Side-chain swaps in a minibinder against 8-oxo-dGTP diphosphatase

The surface that this minibinder covers on 8-oxo-dGTP diphosphatase from Bacillota spans several strands, their neighbouring loops and a helix near the C-terminus, mixing hydrophobic patches with charged side chains. All structures and binding effects described here are computed rather than measured, and may be mistaken.

Target sequence: MKQVTAAIIRQDNKVLIAQRAADDECGLLWEFPGGKLEEGETPEECITREIKEELNLDVEVIDIFTTSIYRYNSQDIKFTVFNVRLIGGNLRLNVHNQVKWVDINQLKNYNFMPADIEFVEKLVRDV

Starting binder sequence: DSDDSESEEEAEARELAQEMMDRYRRIFGTDDPEAMQQYVRLFLYFLRGFFSDDFADAMLNFVASQ

In silico complex, binder last:
């Protein structure tokens, strides 16, 4: 099984979204920050590492917001999206073009990466 | 020399491509072929390293044939 993690980082009624770099083939699309699981790490370790590497932020995992599974015959791809709490760090954009704190009801105004669109839909529905 | 040319990998790629297209239609309410192909390309690009080049090509070929 291949795994990808992402984080819903909340402050008040806003969530943090990040815009992919312009020179990426997915350039300028928005995402919830995260990345691919590395060998020997848990999904919780993965998301903590990715947020630190990409944004220089320290987060604490609260729980799982949602999962999404793409199944094909020989192996699954699992996305695990965590609710996290921002506990420290100093924001630095190590890979992203920009970030924004956005009200959940405004998320539909942004063009998201394919997998993240379903997470936006769930966030909007749950409000 | 057989007409049974479909590989297991091609069948898997077709199934995942179909799932991606169904998700696109549900999310966007439309059937724009160019936008749908781009949606699949972005998915494959994000997940590069999870799929062989042959698998990714089979997905994109299937989507283009729709």
């Amino acid at each position: 099984m291949k795994q990808v993690t992402a984080a819903i980082i909340r402050q008040d009624n806003k969530v943090l979204i990040a815009q992919r770099a312009a020179d990426d083939e997915c350039g300028l699309l928005w995402e919830f920050p995260g990345g691919k699981l590395e060998e020997g790490e848990t999904p919780e370790e993965c998301i903590t590492r990715e947020i630190k590497e990409e944004l220089n932020l320290d987060v604490e995992v609260i729980d799982i917001f949602t999962t999404s599974i793409y199944r094909y015959n020989s192996q699954d791809i699992k996305f695990t999206v965590f609710n996290v709490r921002l506990i420290g760090g100093n924001l630095r954009l190590n890979v992203h073009n920009q970030v924004k704190w956005v009200d959940i009801n405004q998320l539909k105004n942004y063009n998201f990466m394919p997998a993240d669109i379903e997470f936006v839909e769930k966030l909007v529905r749950d409000v | 020399d057989s007409d049974d040319s479909e590989s297991e990998e091609e069948a898997e790629a077709r199934e995942l491509a179909q799932e991606m297209m169904d998700r696109y239609r549900r999310i966007f309410g439309t059937d724009d072929p160019e936008a749908m192909q781009q949606y699949v390309r972005l998915f494959l690009y994000f997940l590069r390293g999870f799929f062989s080049d042959d698998f990714a090509d089979a997905m994109l070929n299937f989507v283009a044939s729709q």

The binder has 66 residues and three helices. Each candidate makes one swap in the incumbent, the best design so far.

The first candidate is M20->W, in binder helix 1, where methionine rests against target Y70. What the swap does to predicted binding is weaken it, and the starting design stays. The tryptophan cannot be placed with confidence, so crowding is only a guess.

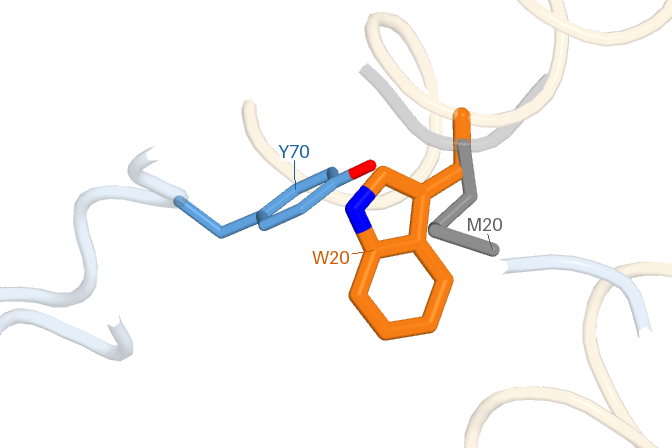
M20->W beside target Y70, with the old side chain gray, the new one orange and target residues blue. The close-ups each come from a single predicted structure, whose polar contacts are dashed; the discussion ignores those that don't recur across predictions.

I27->Y replaces a helix 1 isoleucine that lies against target I117 and E118. This variant is predicted to bind more strongly and becomes the incumbent. Tyrosine keeps target I117 and reaches K108, V120 and E121, suggesting that its ring covers surface the shorter side chain cannot.

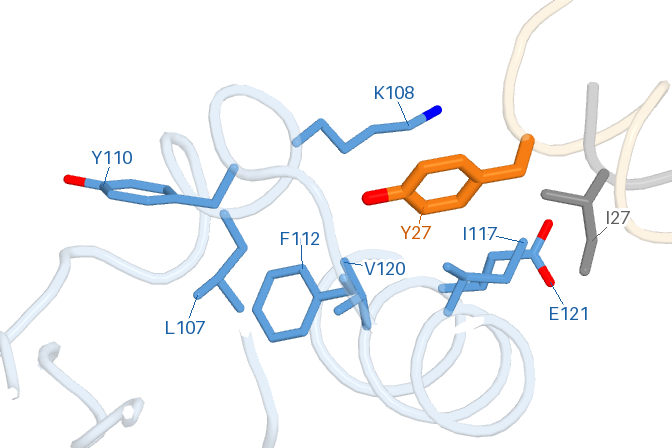
I27->Y among target residues including K108, I117, V120 and E121.

Y39->F removes the hydroxyl from a helix 2 tyrosine that touches target P114 and I117 and hydrogen-bonds to the P114 backbone. Here modelled binding improves, and the swap is carried forward. Phenylalanine retains both packing contacts, so the hydrogen bond may not have repaid the cost of stripping water from the hydroxyl.

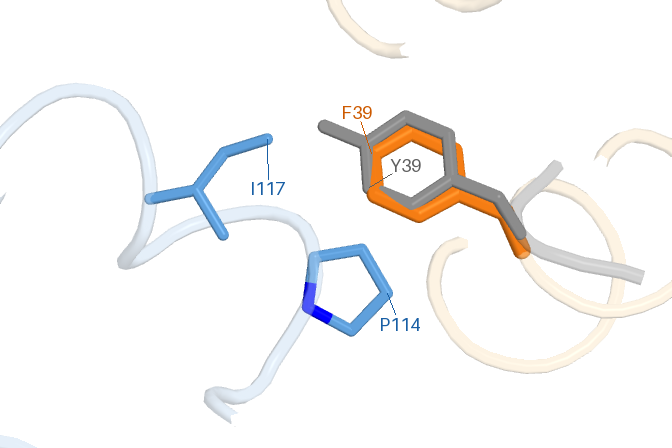
Y39->F beside target P114 and I117.

E9->W alters a helix 1 glutamate that only grazes target Y72. Its computed effect is to leave binding about as it is, so the incumbent stands. Tryptophan merely brushes target N73, apparently too peripheral to bury its ring.

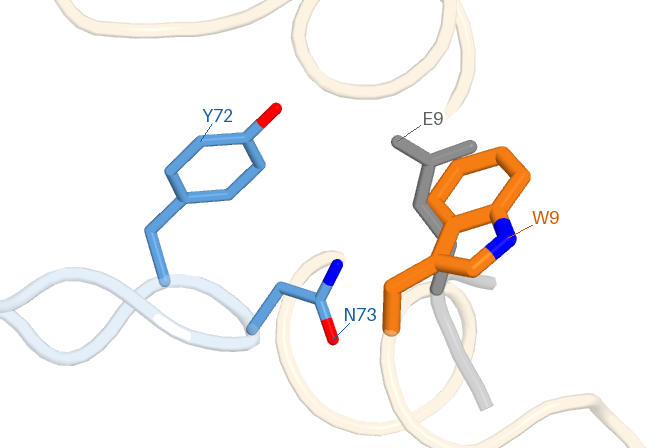
E9->W near target Y72 and N73.

F28->I changes a helix 1 phenylalanine with no persistent target contact. The variant is expected to bind much less strongly and is dropped. Isoleucine has no stable partner either, but binder R23, Y27 and Y45 lose packing against target Y70, V120 and D24, respectively. The ring may therefore support the binder's own shape.

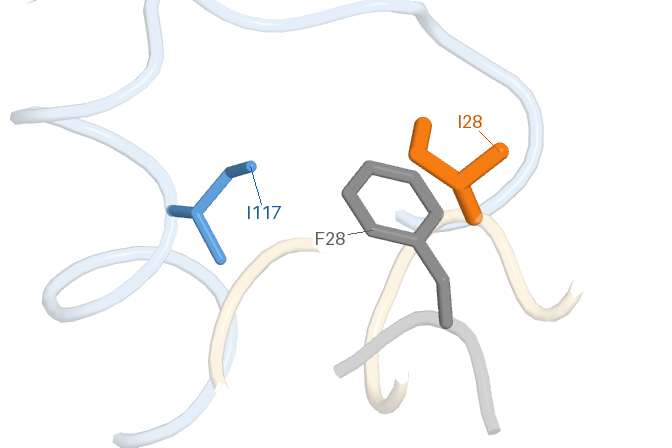
F28->I near target I117.

F43->K puts lysine in helix 2, where phenylalanine sits against target Y70, P114 and A115. With this swap, predicted binding suffers, and phenylalanine stays. Lysine keeps those neighbours and hydrogen-bonds to target Y70, while binder R23 loses its hold on that tyrosine. Burying a charge in this largely nonpolar patch is probably costly.

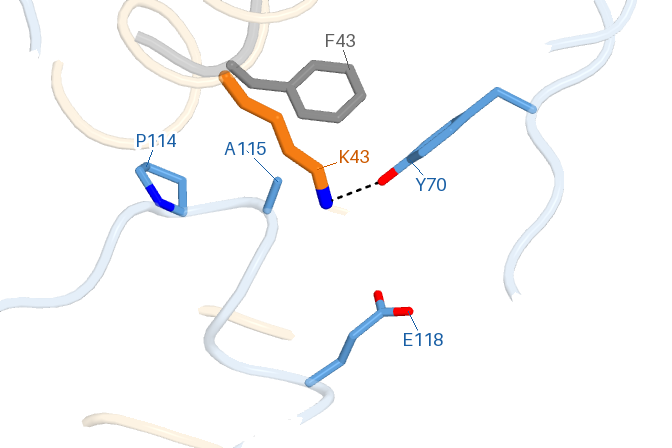
F43->K among target Y70, P114, A115 and E118.

Y27->L exchanges the binder tyrosine spanning target K108, I117, V120 and E121. What this does to modelled binding is weaken it greatly, so tyrosine remains. Leucine touches only target I117 and E118, as the original isoleucine did, which suggests that reach matters beyond hydrophobicity alone.

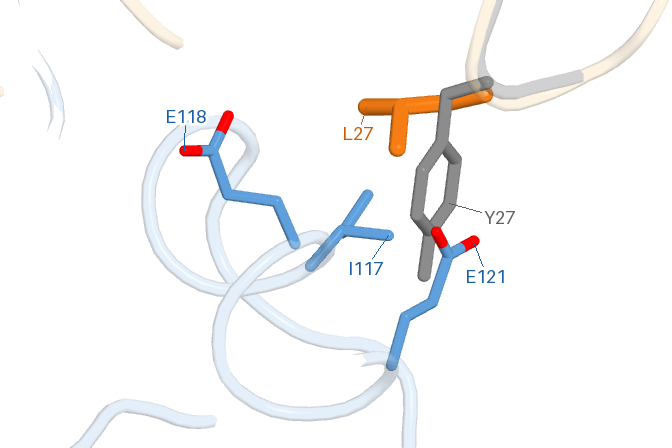
Y27->L near target I117, E118 and E121, with the old binder laid onto the new pose.

M20->L revisits the binder methionine, which now only skims target Y70 and P114. The variant is predicted to bind about as strongly and is not adopted. Leucine makes no lasting target contact, implying that those light touches contribute little.

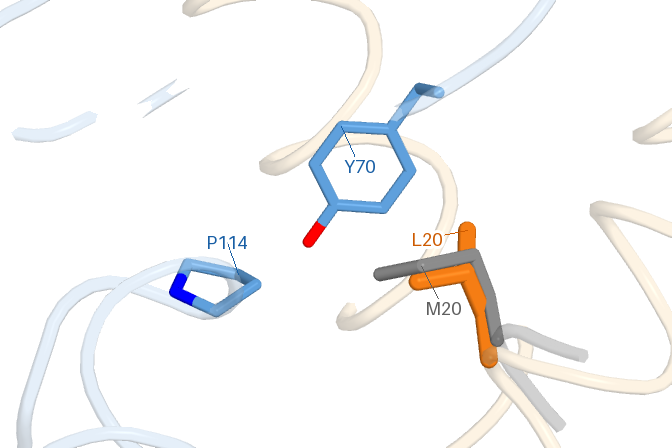
M20->L near target Y70 and P114.

E12->D shortens a helix 1 glutamate that hydrogen-bonds to the backbone of target N73. Computed binding is essentially unaffected, and the incumbent holds. Aspartate makes the same bond, so either length seems to suit this target loop.

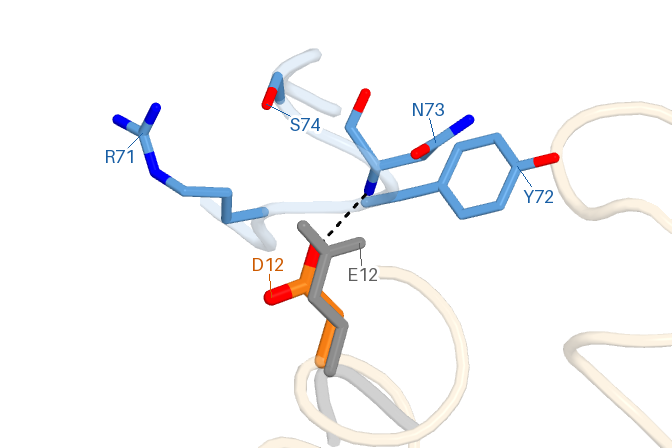
E12->D beside target R71, Y72, N73 and S74.

E12->R reverses the charge of that same partner of target N73. The predicted effect is to leave binding much as it is, and glutamate stays. Arginine rests against N73 without the backbone bond, suggesting that neither the bond nor the negative charge is essential.

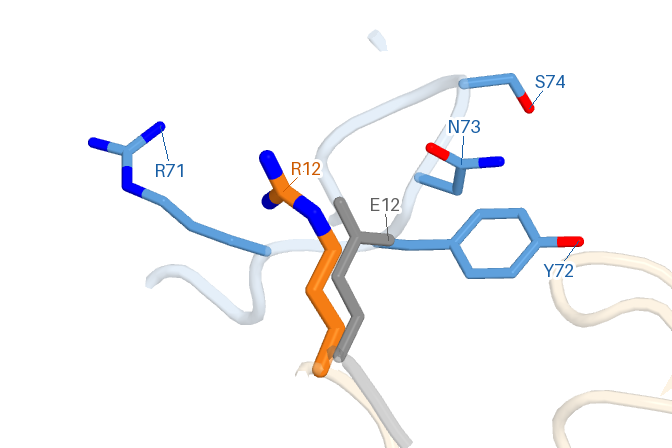
E12->R beside target R71, Y72, N73 and S74.

A11->R enlarges a helix 1 alanine that has no regular contact with the target. This variant is expected to bind about as strongly and is set aside. Arginine also finds no partner, presumably remaining in solvent.

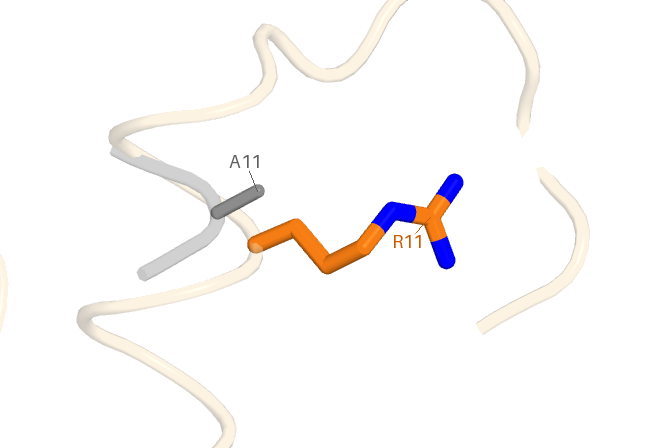
A11->R, with no target residue close enough to be drawn.

F46->I replaces a helix 2 phenylalanine whose ring meets target V4, F79 and M113 and whose backbone hydrogen-bonds to target K36. Predicted binding suffers badly, and the swap is rejected. Isoleucine touches target M113 and P114 but loses the strand contacts, probably because it is too short and branched to reach them.

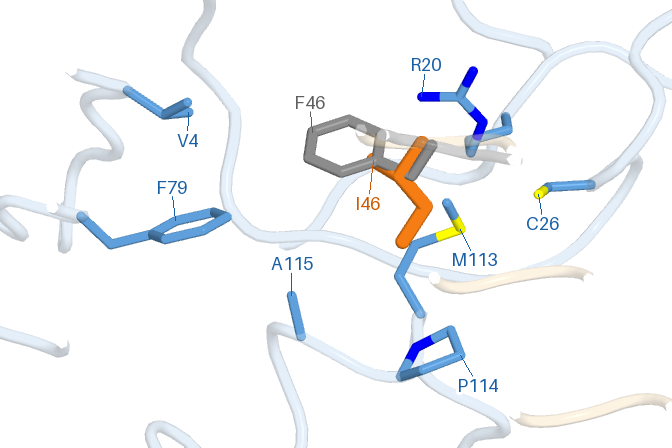
F46->I among target residues including V4, F79, M113 and P114.

E12->L puts a nonpolar side chain in place of the binder glutamate bonded to target N73. What it does to computed binding is leave it roughly unchanged, so the incumbent continues. Leucine lies against target Y72 and N73, perhaps trading one modest interaction for another.

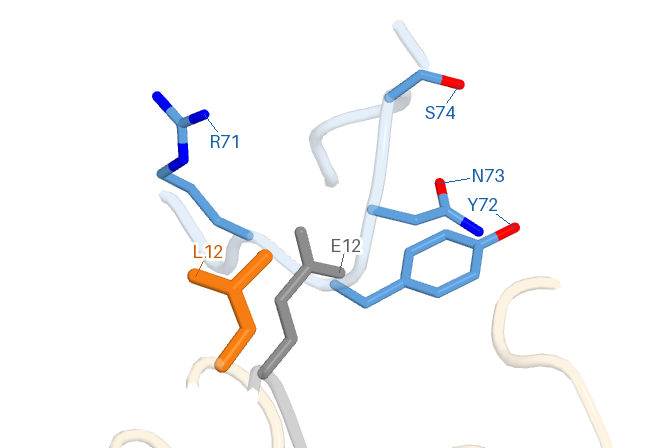
E12->L beside target R71, Y72, N73 and S74.

F46->Q substitutes a polar amide for the binder ring that contacts target V4, F79 and M113. The variant is predicted to bind more strongly and becomes the incumbent. Glutamine sits against target M113 and A115, hydrogen-bonding to the A115 backbone and to D116. These bonds plausibly more than compensate for the ring, whereas isoleucine's side chain can form none.

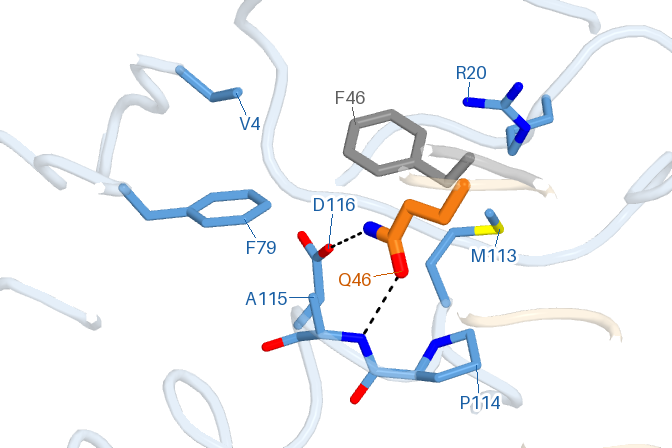
F46->Q among target residues including V4, F79, M113, A115 and D116.

E12->D returns on the new incumbent, whose glutamate still bonds to the backbone of target N73. Modelled binding is again largely unaffected, and glutamate is retained. Aspartate preserves the bond, consistent with a tolerant position.

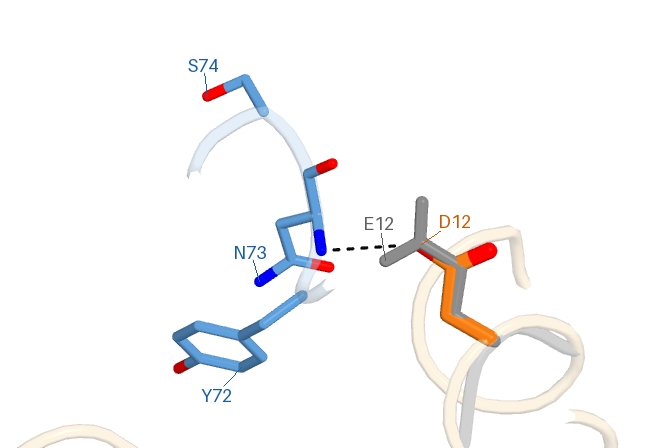
E12->D beside target Y72, N73 and S74.

F50->K changes a binder loop phenylalanine nestled among target K2, V4, K36 and I77. Its predicted effect is to weaken binding, so it is discarded. Lysine still touches target K2, V4 and I77, and its backbone bonds to K2, but both it and binder R48 lose contact with target K36. A positive charge probably fits poorly between target lysines, whose hydrocarbon stems suit a ring.

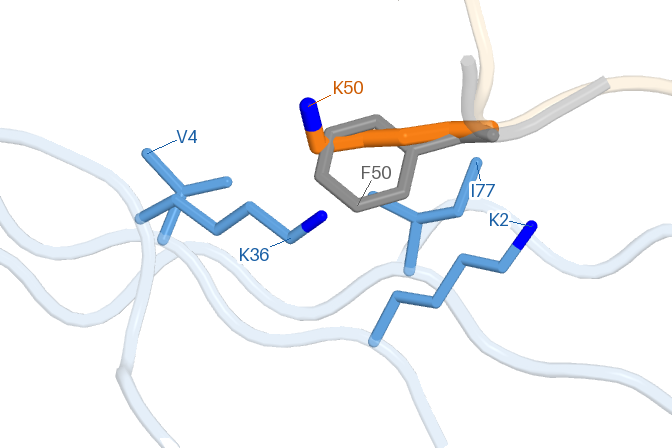
F50->K among target K2, V4, K36 and I77.

F28->Y adds a hydroxyl to the helix 1 ring that lacks a consistent target partner. The variant is expected to bind about as strongly, and the incumbent is kept. Tyrosine only grazes target N111, F112 and I117. Set beside the isoleucine result, this suggests that the aromatic ring is what matters here.

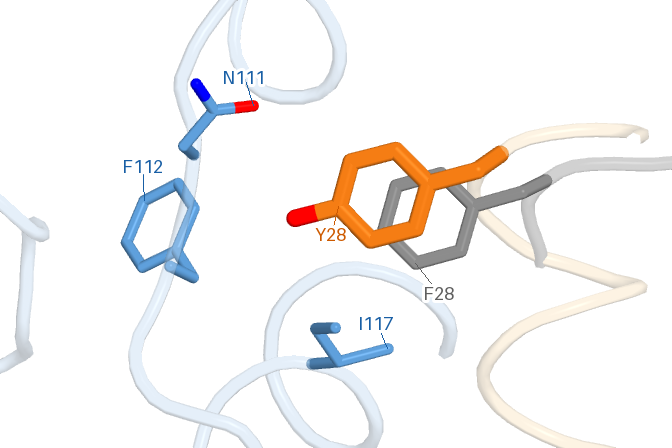
F28->Y near target N111, F112 and I117.

The best design overall carries I27->Y + Y39->F + F46->Q. Its predicted binding is far better than that of the starting design, and its interface is modelled with confidence.

Final binder sequence: DSDDSESEEEAEARELAQEMMDRYRRYFGTDDPEAMQQFVRLFLYQLRGFFSDDFADAMLNFVASQ

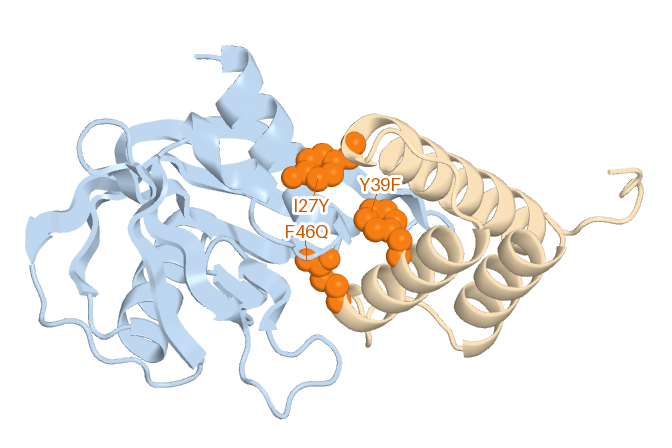
The whole final complex, with the target pale blue, the binder pale orange and the side chains that differ from the start as orange spheres.

Against this target, the predictions favor aromatic coverage of the surface around P114 and I117. On the binder, that means a far-reaching tyrosine at position 27 and phenylalanines at 39 and 43. At binder position 46 they favor glutamine, which can hydrogen-bond to target A115 and D116, and at 50 a phenylalanine against the target strands. An aromatic residue at binder position 28 is also preferred, despite making little direct contact.

Other modelled contacts are untested by swaps. Binder R23 forms a salt bridge with target E118, binder L42 and Y45 cover the target loop around C26, and binder L16, L47, F51 and F55 lie against target Y70 or Y72. Binder positions 9, 11 and 12 tolerate the replacements tried without gaining from them. The predictions argue against shorter aliphatic side chains at binder positions 27, 28 and 46, lysine at 43 or 50, and, with less structural certainty, tryptophan at 20.